Side-chain preferences of a nanobody modelled against a GST N-terminal domain

A glutamine, able both to donate and to accept hydrogen bonds, lies in a helix of the target, near an alanine and an isoleucine and just past a loop rich in serine. The target was a GST N-terminal domain-containing protein from Pseudomonadota, and the sequence used may be only one domain of it. The binder was a nanobody of 117 residues, numbered sequentially along its chain rather than by an antibody scheme. All structures and effects on binding were computed by a predictive model, and none was measured.

Target sequence: MKLIGMLDSPYVRRVAISLKSLGLPFEHHSLSVFSTFEQFKAINPVVKAPTLVCEGGEVLMDSSLIIDYLETLAGPQRSLMPTALPQRLRELRLVGLALAACEKSVQIVYERNLRPAEKQHGPWLERVGGQLQAAYGELEQELQKQPLPRMAPWARPASAWRWPGVSAR

Starting nanobody: QVQLQESGGGLVQAGGSLRLSCKASGITSKFEIFTWYRQAPGKERELVALIFRDGFGKTVDSVKGRFTISRDNVQNTVYLEMNNLKPEDTAVYYCNAYDEGINRIYWGQGTQVTVSS

Structure prediction before any mutation:
């Protein structure tokens, strides 16, 4: 299997960690959806990282859908997901909050670092900043109720990751 | 400072074969991807094949089964083996290299391939 995408993406990183933790052999290829766009497009016309090229040549995308496939491929004995519904529900909630925080951090970094200051949309930055703070707040409340169990390794990098220049509380 | 030099182009009859080469020189220690592009007269440049540092290669559907890409990492050279050539393969073929370490793309100057019917 081949994992396509840059590891500076938390979404690519979470797939890489899942592959390693499940003991699935793979090769990593660091293609950018920007600077190597045409090369990425030749592999996946949708040009979305992460991309997984499966052993039969099938192409999967979206980090959560890729991890669902990897869990199935490894089988239930090697699964990193809890089987008990309350535990599984909590992990899915934590992953959702972490992925939302990643998304909002990227939006803030893009707006502040890639746009001229006079073209930045202040009310939009305040909205996105509020969403980011809410996601971190919800994560912190869940961790105060119950410390992290040994969460699936593929979930942890997204929950702990942040873009440079964006503070997490 | 990095230079890419294509060679191996020329005139060939339909059904014939050519082998293109692209030699990278300069500071070339880790090109992640080599790519072959082609540009026919009056058309846009199009990707034909690519190959990763580890030897994994891919060709576009229009040349699948006829073109093979390979690379020699010691000589920093990539090859495009072109078989069963058709008149529509007539184009200038360009080599492209990606250095992931510095996030930089380099282009060759191209080599002409002409396939007569």

The starting design could not be placed on the target with confidence. Each variant was made from the best design so far and compared with it, and all edits were to the nanobody.

The first variant carried K58Y in CDR2, and predicted affinity fell. A flexible, positively charged side chain gave way to an aromatic one, but neither design had a reliable pose, so no contact could explain the difference. The edit was not kept.

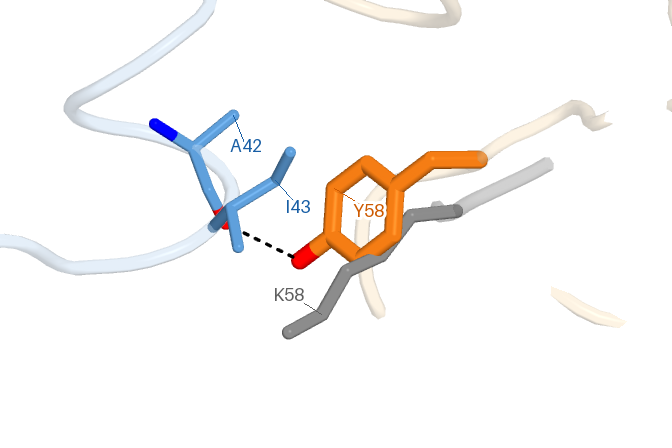
K58Y near target A42 and I43, with the old side chain in gray, the new one in orange and target residues in blue. Throughout, dashed lines are the polar contacts of just the one model drawn; the text follows the consensus of the predictions, so the two can differ.

L50Y, also in CDR2, lowered predicted affinity. Tyrosine added bulk and a polar hydroxyl where leucine had been purely nonpolar. The placement of the nanobody remained uncertain, and the edit was dropped.

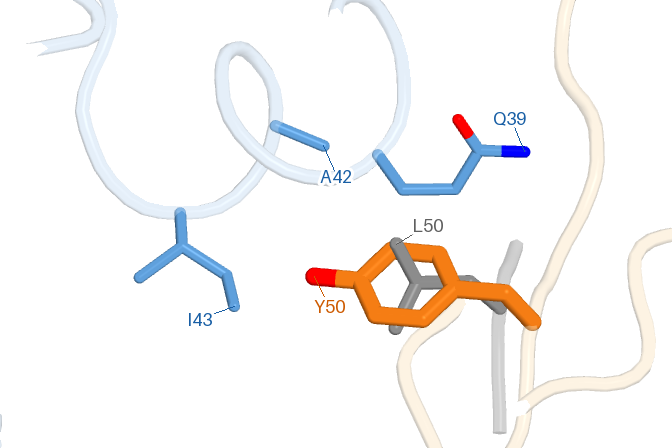
L50Y with target Q39, A42 and I43.

With E100L in CDR3, predicted affinity declined. Exchanging a carboxylate for a branched hydrocarbon produced no dependable pose from which to read a cause, and the glutamate stayed.

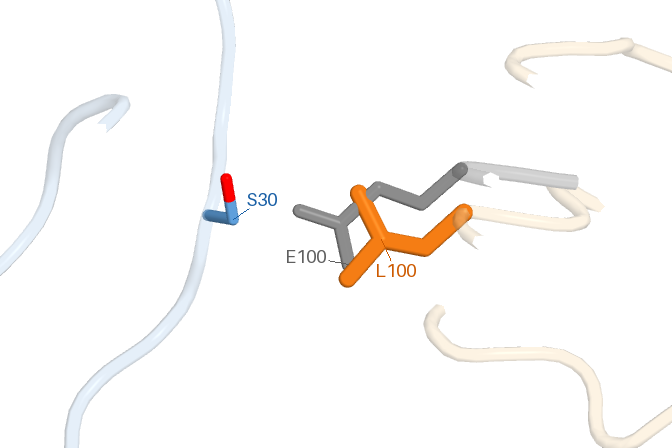
E100L beside target S30.

F52I in CDR2 brought a fall in predicted affinity. The position stayed hydrophobic but lost its flat ring. The complex was again too uncertain to interpret, and the starting sequence remained the best design so far.

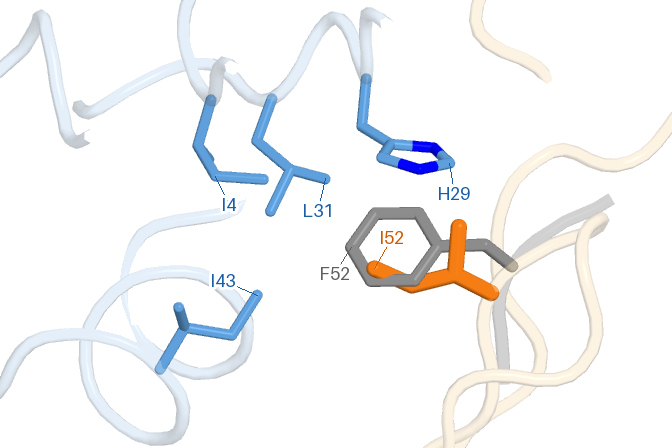
F52I among target I4, H29, L31 and I43.

F56Y in CDR2 raised predicted affinity. The edit added only a hydroxyl, yet the nanobody now took up a confident pose, with Y56 lying against target K2 and V53. A tyrosine may suit a partly exposed spot beside a lysine, since its ring can cover nonpolar atoms while its tip stays in water. No hydrogen bond from Y56 to the target was seen, so that explanation was tentative. The edit was carried forward.

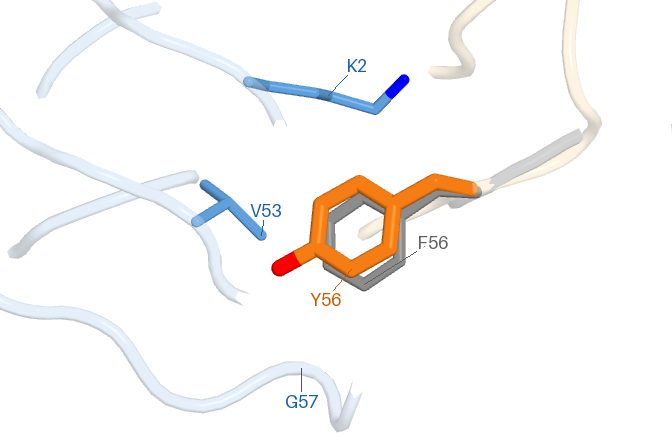
F56Y with target K2, V53 and G57, the old binder laid onto the new pose.

After E100I, predicted affinity fell sharply. Nanobody E100 had rested against target H29 and formed a hydrogen bond with it, whereas the isoleucine variant had no reliable pose. Isoleucine cannot make that bond, and it is also shorter and branches next to the backbone. Since leucine had fared poorly here too, the position may need the reach and flexibility of a longer chain. The glutamate was retained.

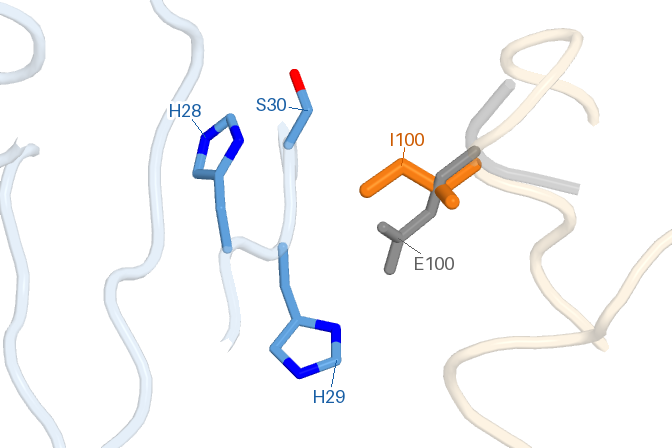
E100I near target H28, H29 and S30.

L50K caused a large drop in predicted affinity. Nanobody L50 had sat against Q39, A42 and I43 on the target helix, and with lysine the model could no longer settle on a pose. The side chains of alanine and isoleucine offer nothing to offset a charge, so placing one against them was probably costly. The edit was discarded.

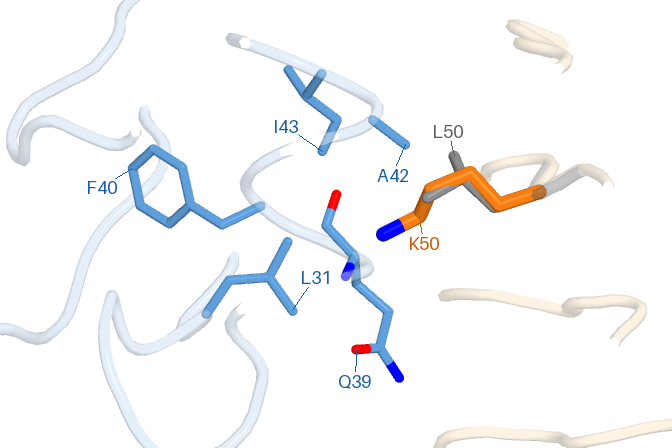
L50K with target L31, Q39, F40, A42 and I43, the variant laid onto the earlier design's pose.

Predicted affinity rose with L50F. Phenylalanine met the same helix residues as leucine, but the pose shifted. Nanobody T35 gained a hydrogen bond to target Q39, F52 moved from target K2 onto L31, and Y56 reached target H29. Nanobody E32 left target H29, and the salt bridge between nanobody D54 and target K2 was lost. The larger ring may have covered the helix better and reseated the neighbouring loops. Tyrosine had not helped here, perhaps because of its hydroxyl or because it was tried before there was a settled pose. L50F joined F56Y in the best design so far.

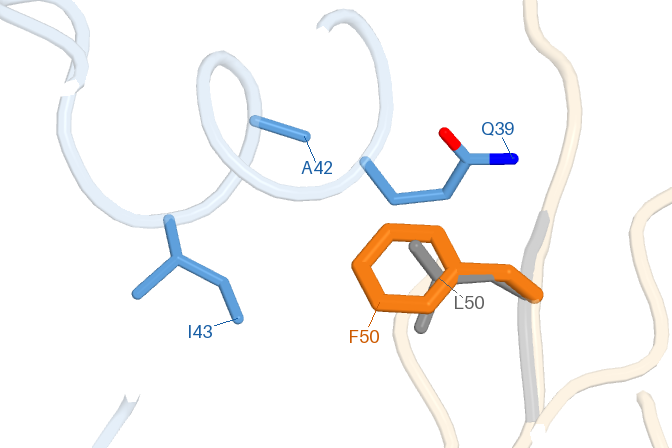
L50F against target Q39, A42 and I43, the old binder laid onto the new pose.

The triple edit I33L/F52L/Y98H, spread over all three CDRs, left predicted affinity about the same. In CDR1, residue 33 kept target T36 but traded L31 for Q39. L52 touched target H29 and L31 as phenylalanine had, while the smaller H98 kept target T36 and lost S35. The pose moved, letting nanobody E32 hydrogen-bond to target H29 and R53 to the backbone of target H28, and taking D54 away from the like charge of target E27. However, nanobody Y56 lost target H29 and K58 lost target I43. Gains and losses may have cancelled, and none of these edits was kept.

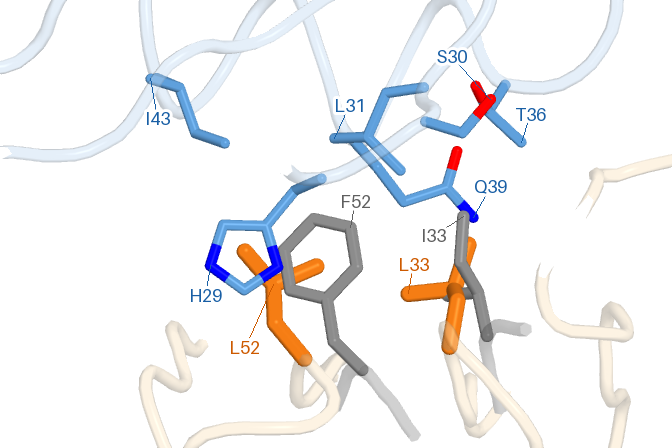
F52L and I33L with target H29, S30, L31, T36, Q39 and I43.

N103D in CDR3 increased predicted affinity. Both asparagine and aspartate formed a hydrogen bond with target S35, so the contacts alone did not explain the rise. The side chains are nearly identical in shape, and a charged carboxylate may simply be the stronger acceptor for a serine hydroxyl. The edit was carried forward.

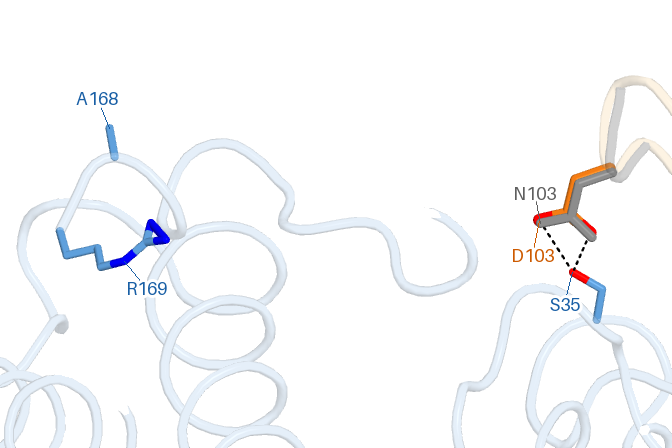
N103D with target S35, A168 and R169.

I105Q, further along CDR3, made no appreciable difference to predicted affinity. Isoleucine had only grazed target S35, whereas glutamine formed a hydrogen bond with its backbone. At the edge of an interface, such a bond may do little more than replace one with water. The isoleucine stayed.

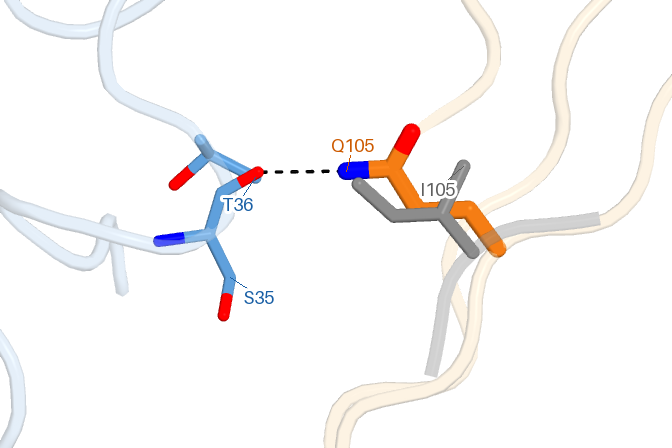
I105Q near target S35 and T36.

Predicted affinity held steady with K30S in CDR1. Neither lysine nor serine made a lasting contact with the target, consistent with a position outside the interface. The edit was not adopted.

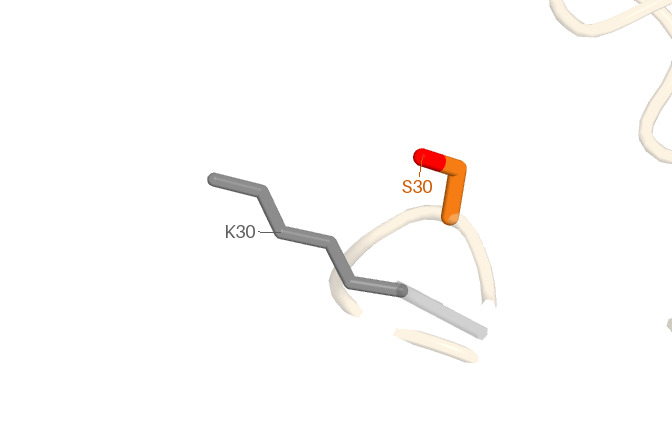
K30S, with no target residue close enough to be drawn.

The reversion F50L reduced predicted affinity. Phenylalanine had spanned target Q39, A42 and I43, but leucine now reached only Q39. Nanobody L47 picked up target A42, T35 settled against target Q39, and E32 bonded to target H29, while Y56 lost target H29 and Y98 lost target S35. The new contacts apparently did not make up for the ring. The exchange had now favored phenylalanine in both directions, and F50 was retained.

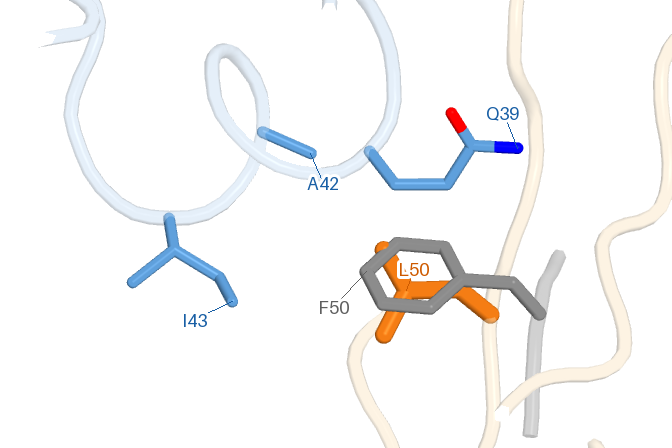
F50L beside target Q39, A42 and I43.

With T35Y/F52W/Y98E, predicted affinity fell steeply. Nanobody T35 had formed a hydrogen bond with target Q39, F52 had lain on target H29 and L31, and Y98 on target S35 and T36. The variant had no trustworthy pose. The enlarged side chains at 35 and 52 may have crowded the interface, or the charge at 98 may have been a poor substitute for a ring. The effects could not be separated, and the whole set was dropped.

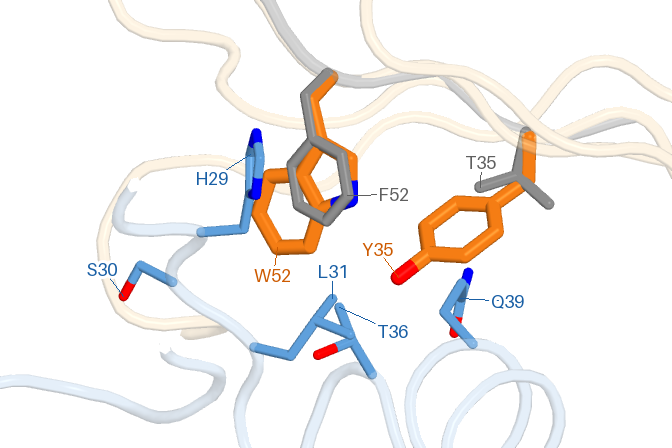
F52W and T35Y with target H29, S30, L31, T36 and Q39, the variant laid onto the earlier design's pose.

D103I lowered predicted affinity. The hydrogen bond from aspartate to target S35 gave way to a glancing contact with the same serine. A hydrocarbon side chain has no group to pair with a hydroxyl, which probably accounted for the loss. The aspartate stayed.

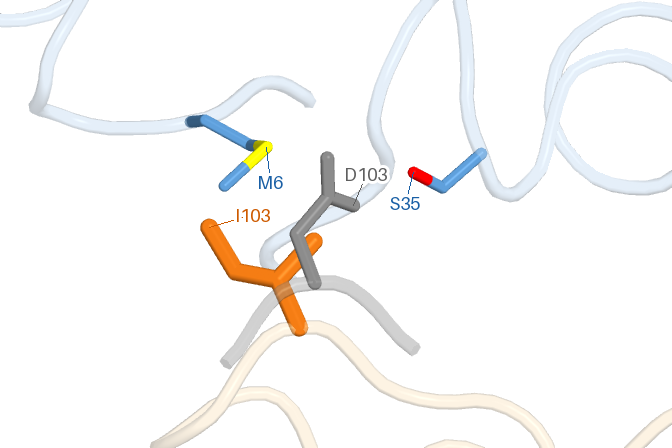
D103I with target M6 and S35.

Under D103H, predicted affinity went down. Histidine can form hydrogen bonds, but here it made none with target S35 and only brushed target M6. Polarity alone therefore seemed insufficient, and the compact shape shared by aspartate and asparagine probably mattered too. D103 was again retained.

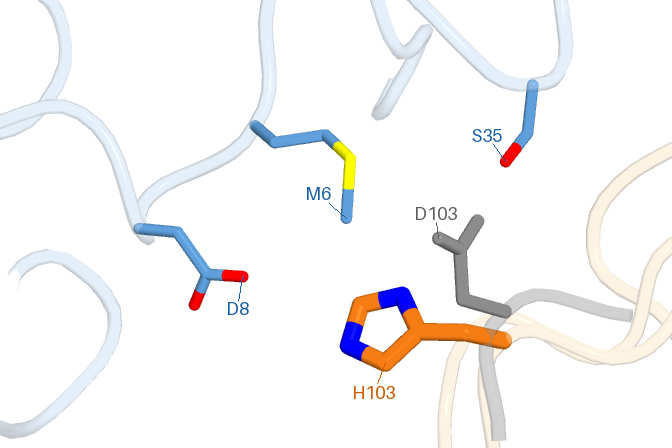
D103H with target M6, D8 and S35.

K58Y/Y98W/E100M raised predicted affinity. Nanobody Y58 kept the contacts that lysine had made with target A42 and I43 and added a hydrogen bond to the backbone of A42, a residue that nanobody F50 no longer touched. W98 still covered target S35 and T36, and its larger ring extended to M6 and S32. Nanobody E100, which by then bonded to target S30, gave way to a methionine lying against target S30 and M6. Methionine is long and unbranched, unlike the leucine and isoleucine tried there, which may have let it substitute packing for the bond. No single edit could be credited, and K58Y alone had lowered predicted affinity in the starting design. All three were kept.

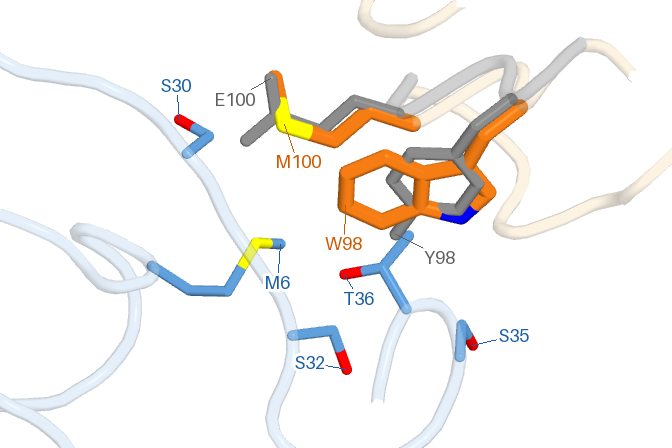
Y98W and E100M with target M6, S30, S32, S35 and T36.

This variant was the best overall, differing from the start by L50F/F56Y/K58Y/Y98W/E100M/N103D. Its predicted affinity was far higher than that of the starting design, and its interface was modelled with confidence.

Final nanobody: QVQLQESGGGLVQAGGSLRLSCKASGITSKFEIFTWYRQAPGKERELVAFIFRDGYGYTVDSVKGRFTISRDNVQNTVYLEMNNLKPEDTAVYYCNAWDMGIDRIYWGQGTQVTVSS

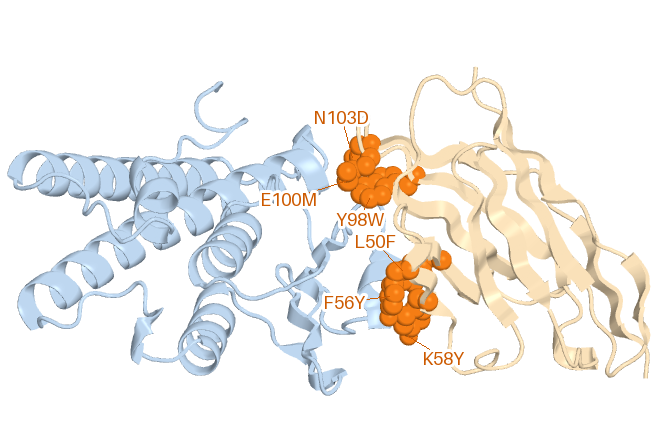
The final complex, with the target in pale blue, the binder in pale orange and the side chains that differ from the start as orange spheres.

Overall, the predictions favored aromatic cover for the target's nonpolar surface, with polar partners for Q39 and S35. At the target helix, they preferred phenylalanine at nanobody position 50, against Q39 and I43. Alongside it, nanobody T35 and framework Y37 hydrogen-bonded to Q39, and L47 rested against that glutamine. Near target K2 and H29, tyrosine was favored at position 56, with nanobody F52 and I33 covering the adjacent target L31. Target S35 called for a compact acceptor at position 103, with aspartate the best of those tried. Tyrosine at 58 on target A42 and I43, and tryptophan at 98 and methionine at 100 on the M6 and S30 to T36 loops, were supported only as a set.

The predictions argued against lysine or a return to leucine at nanobody position 50, branched aliphatic residues at 100, isoleucine or histidine at 103, and the combination of bulkier residues at 35 and 52 with an acid at 98. The edits at 30 and 105 offered no predicted gain. Nanobody D54 bonded to target H29 but remained close to the like charge of target E27, a possible strain that no edit at that position tested.